Minibinder edits against an Actinomycetota carbonic anhydrase

The target was a carbonic anhydrase from Actinomycetota.

Target sequence: MSVTEQYLANNRAYASRFTGPLPMEPSKHVAVVTCMDARLNIYAALGLKEGEASVIRNAGGVITDDVIRSLAVSQQLLGTNEIILIHHTDCRMLTYPGFRLKRPILSEQGLRPLWPEESFHDVEVDVRRSISRVKSSPYLPHRESVRGFVLNVATGQLEEVTQHIAGEP

Starting binder: MQEFFEQVEALLDAIEKLAKDLDNPNFDKIIFGFGRYAGDVAFYFEEKVYKEGASEEIIAEFQKMHAEAVKRMTEVVAMRKEFLANQ

All structures and binding outcomes here were predicted by computation, and none was measured in an assay.

When you put F to V at position 45 and E to I at position 46 into the binder, predicted affinity fell sharply. Both original residues sat on helix 2 against target I165, and the variant could not be placed on the target reliably. Valine and isoleucine branch close to the backbone and suit helices less well, which may have contributed, but the blame could not be split between them.

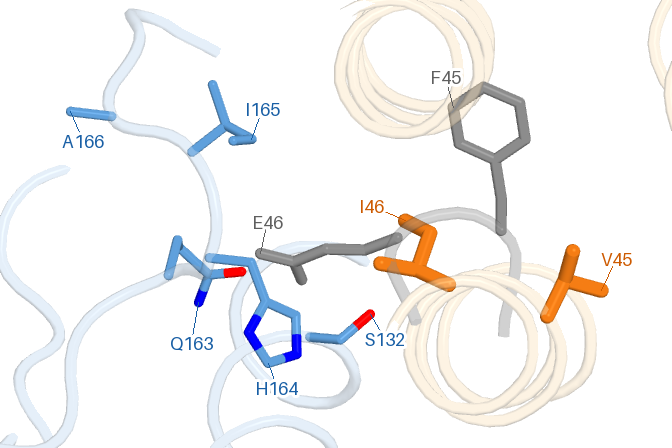
F to V at position 45 and E to I at position 46 near target H164 and I165, with old side chains gray, new ones orange and target residues blue. Only one of the repeated predictions is pictured each time, with dashes for its possible hydrogen bonds; the text follows the consensus of the predictions, so the two can differ.

Grafting I to W at position 31 onto the current lead, still the starting binder, greatly loosened its modelled grip. Binder I31, on helix 2, had rested against Y139 in a target loop. No dependable binding arrangement emerged with tryptophan, perhaps because its rigid double ring was too bulky for that spot.

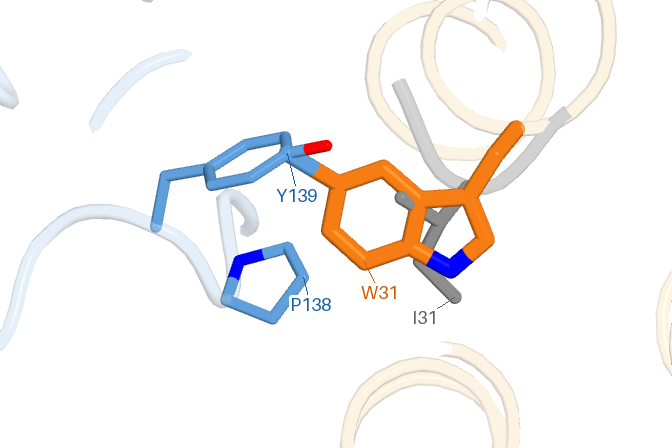
I to W at position 31, beside target P138 and Y139.

A quick pass on I to Y at position 31 with G to N at position 35 seemed to hurt predicted binding badly. Binder I31 had contacted target Y139, while binder G35 only grazed target S136 and P138. Both edits added bulk facing the same loop, so crowding was plausible, though the complex was too uncertain to show it.

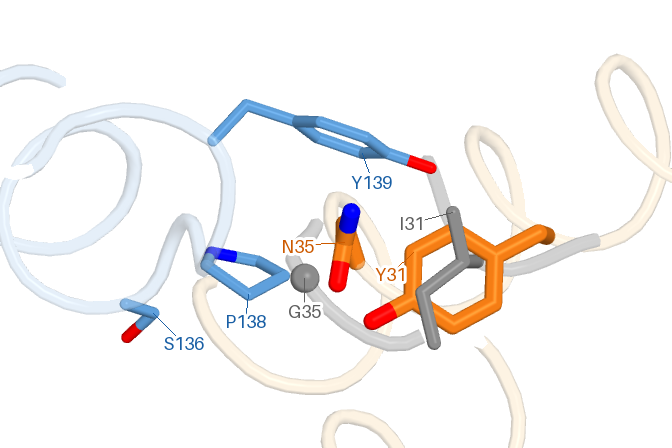
I to Y at position 31 and G to N at position 35, with target S136, P138 and Y139.

The variant with E to D at position 46 was predicted to engage the target more strongly than the current lead did. Binder E46 had simply leaned on target I165. D46 lay against target Q163, H164 and I165 and hydrogen bonded to the backbone of the latter two. Being a carbon shorter probably put the carboxylate where the loop's backbone amides could reach it. This design became the current lead.

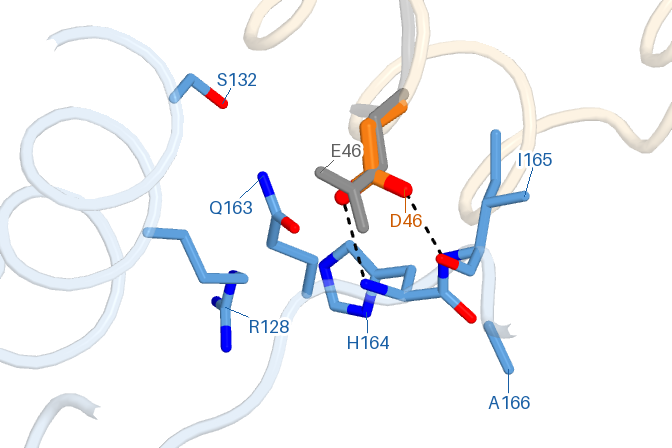
E to D at position 46, with target Q163, H164, I165 and A166.

For the variant with A to T at position 42 and M to V at position 73, computed affinity declined steeply. Binder A42, on helix 2, had skimmed target S132, and binder M73, on helix 3, had pressed on target P138. The new complex was unreliable. Threonine may have crowded a close approach, or valine may have fallen short of the proline.

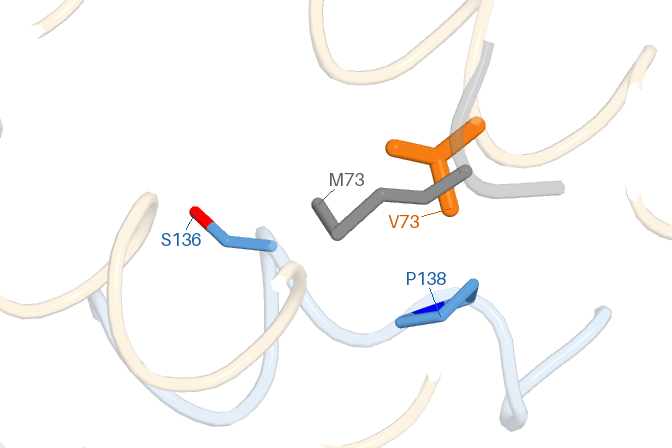
M to V at position 73, with target S136 and P138.

When you put F to W at position 32 and F to V at position 45 into the binder, expected affinity dropped a long way. Binder W32 kept the phenylalanine's neighbours, target D65, I68, R69 and Y139, whereas V45 hardly reached target I165. Binder D40 gained a salt bridge to target R129. A poorer fit for the larger ring or thinner packing at position 45 could have been responsible, but the contacts did not settle it.

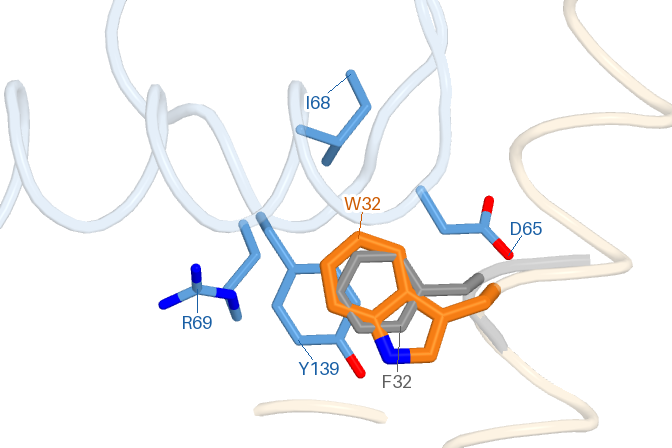
F to W at position 32, among target D65, I68, R69 and Y139.

Grafting G to Y at position 39 onto the current lead weakened its predicted grip severely. The backbone of binder G39 had hydrogen bonded to target S136, and the variant found no convincing placement. Glycine lets helices approach very closely, so a tyrosine here probably had nowhere to go.

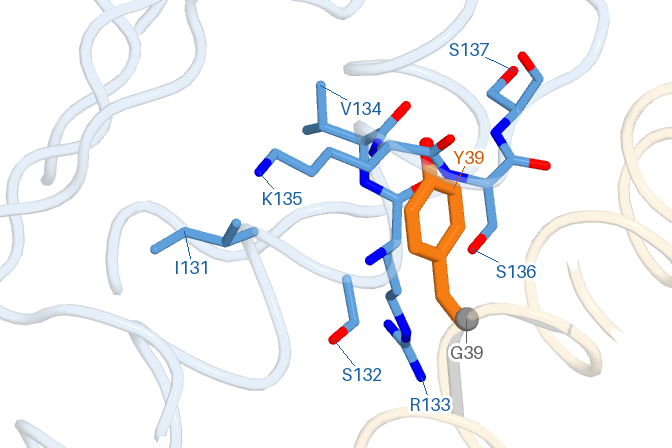
G to Y at position 39, overlaid on the earlier design's pose, with target S132, R133 and S136.

A quick pass on D to E at position 40 seemed binding-neutral in the prediction. Binder D40, on helix 2, had formed a salt bridge with target R133, and E40 paired with target R129 instead. With arginines on successive turns of the target helix, the longer acid apparently traded one partner for a comparable one. The current lead kept D40.

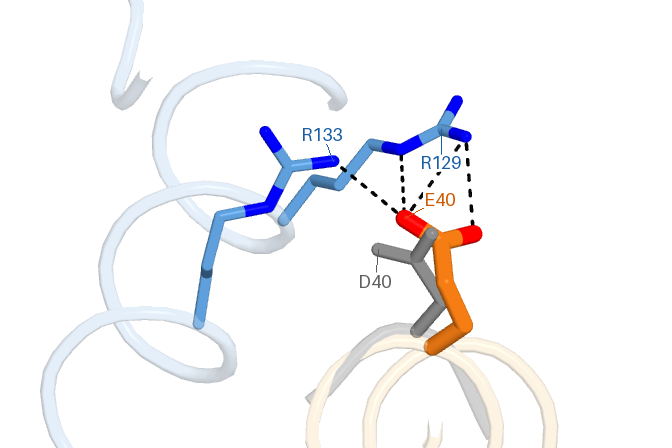
D to E at position 40, with target R129 and R133.

The variant with Y to R at position 50 engaged the target far less strongly in the model than the current lead did. Binder Y50 had lain against target H164, whereas R50 sat against target R128, bringing positive charges together. Binder D46 also lost its packing and hydrogen bond with target H164, and binder F45 came off target I165. Repulsion and a looser hold on that loop likely outweighed a new bridge from binder D40 to target R129.

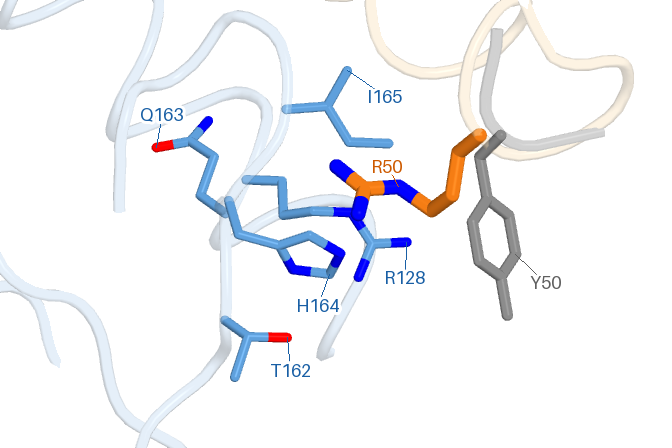
Y to R at position 50, with target R128, H164 and I165.

For the variant with Y to F at position 50, predicted affinity held about steady. Either ring rested on target H164, suggesting that the aromatic surface did the work and the hydroxyl added little. Binder Y50 stayed.

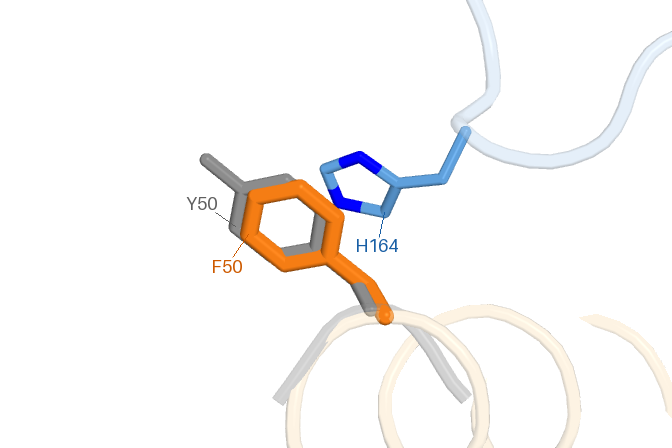
Y to F at position 50, beside target H164.

When you put F to R at position 43 and I to F at position 59 into the binder, computed affinity plunged. Binder F43 had covered target V125, R128 and R129, and binder I59, on helix 3, had touched target I165. There was no trustworthy complex to inspect. An arginine facing target arginines would be expected to repel them, although the larger side chain at position 59 might also have interfered.

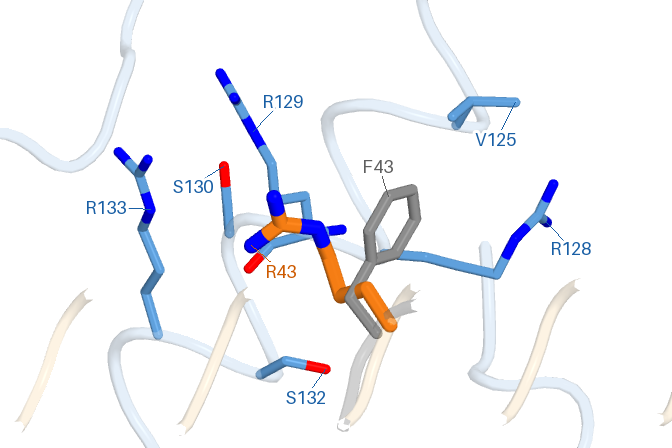
F to R at position 43, overlaid on the earlier design's pose, with target V125, R128 and R129.

Grafting E to L at position 47 onto the current lead loosened its modelled grip. Binder E47, on helix 2, had made a salt bridge with target R128 and a hydrogen bond with target H164. Leucine could form neither and held no lasting contact. Binder D40 and Y44 picked up polar contacts with target R129, apparently too little to make up for the missing acid.

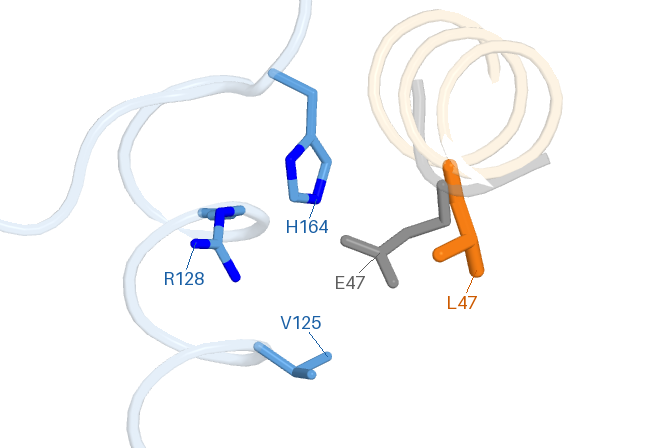
E to L at position 47, with target V125, R128 and H164.

A quick pass on A to Y at position 38 seemed to do heavy damage to predicted binding. Both the old and new residues only brushed target S136, so the contacts did not explain the loss. One possibility was that the large ring disturbed the packing of the binder's own helices.

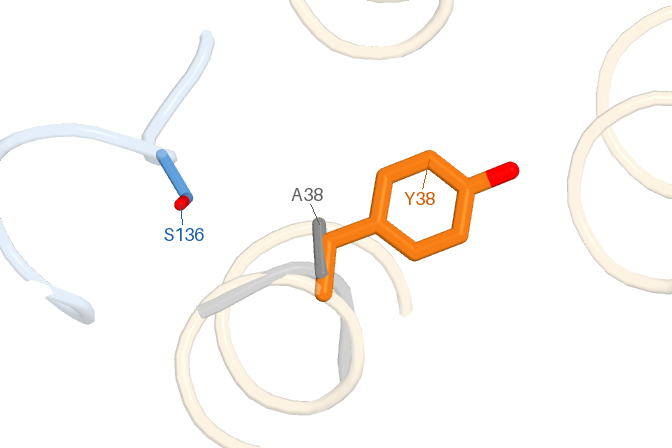
A to Y at position 38, near target S136.

The variant with Y to E at position 44 and V to A at position 49 was predicted to engage the target far more strongly than the current lead did. On helix 2, binder Y44 had lacked a stable target partner, while E44 formed a salt bridge with target R129, as binder D40 now did too. Binder V49 had pressed on target I165, which A49 only grazed.

Nearby, binder D46 gained a hydrogen bond to the backbone of target A166, and binder Y50 reached target I165. Binder F45 lost its contact with that isoleucine, and binder E47 lost its hydrogen bond to target H164. The added acid probably suited the arginine-rich helix, and alanine may have let the loop settle differently, but neither edit was tested alone. Both were carried forward.

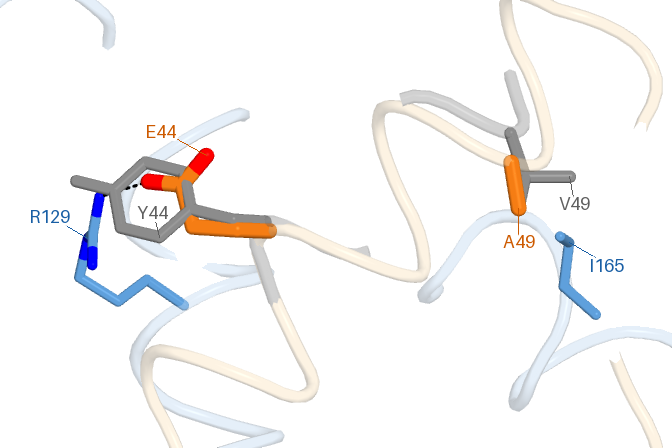
Y to E at position 44 and V to A at position 49, with target R129 and I165.

For the variant with I to M at position 31, computed affinity improved. Binder M31 kept the isoleucine's contact with target Y139 and extended to target P138. An unbranched, flexible side chain could presumably follow this loop's surface in a way the rigid aromatics tried earlier could not. The edit joined the current lead.

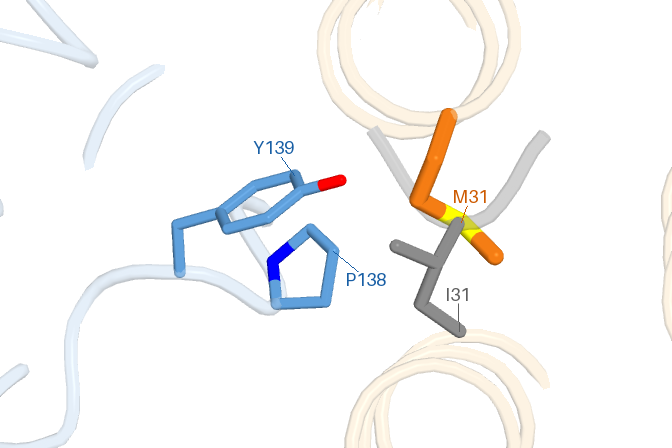
I to M at position 31, with target P138 and Y139.

When you put D to Q at position 40 and F to W at position 43 into the binder, predicted affinity fell. Binder D40 had bridged target R129 and R133, whereas neutral Q40 made only a glancing contact with R129. Binder W43 still covered target V125, R128 and R129 but lost a backbone hydrogen bond to target S132.

Binder G39 switched its hydrogen bond from target S132 to S136, and binder R36 came close to the like charge of target R133. Binder F32 and D46 lost their contacts with target R69 and A166, respectively. Removing the acid was a plausible cause, though the larger ring may also have shifted the helix. Neither edit was kept.

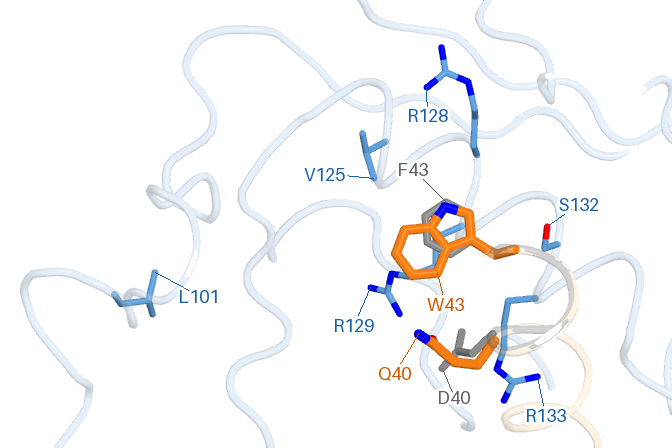
D to Q at position 40 and F to W at position 43, with target V125, R128, R129 and R133.

The best design overall carried I to M at position 31, Y to E at position 44, E to D at position 46 and V to A at position 49. It was predicted to bind far better than the start, with a confidently modelled interface.

Final binder: MQEFFEQVEALLDAIEKLAKDLDNPNFDKIMFGFGRYAGDVAFEFDEKAYKEGASEEIIAEFQKMHAEAVKRMTEVVAMRKEFLANQ

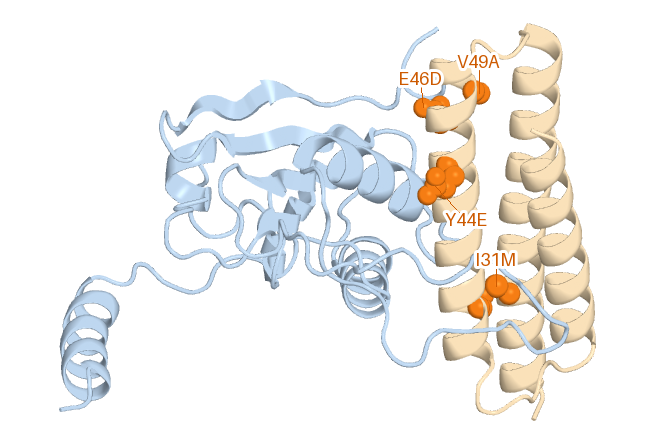
The whole final complex, with the target pale blue, the binder pale orange and side chains that differ from the start as orange spheres.

The predictions favored an acidic face on binder helix 2 opposite target R128, R129 and R133, supplied by D or E at position 40, E44 and E47, with binder F43 lying across the same target helix. At the target loop from H164 to A166, they favored the short acid D46 for backbone hydrogen bonds and an aromatic ring at position 50, supported by binder I59. Around target P138 and Y139, they preferred flexible methionine at position 31, alongside the binder's hydrophobic F32, M73 and V77 and a hydrogen bond from its D28.

They also favored keeping binder positions 38 and 39 small. The things to avoid, by these predictions, were bulky rings there or at position 31, a positive charge near target R128, and a hydrophobic replacement for the acid at position 47.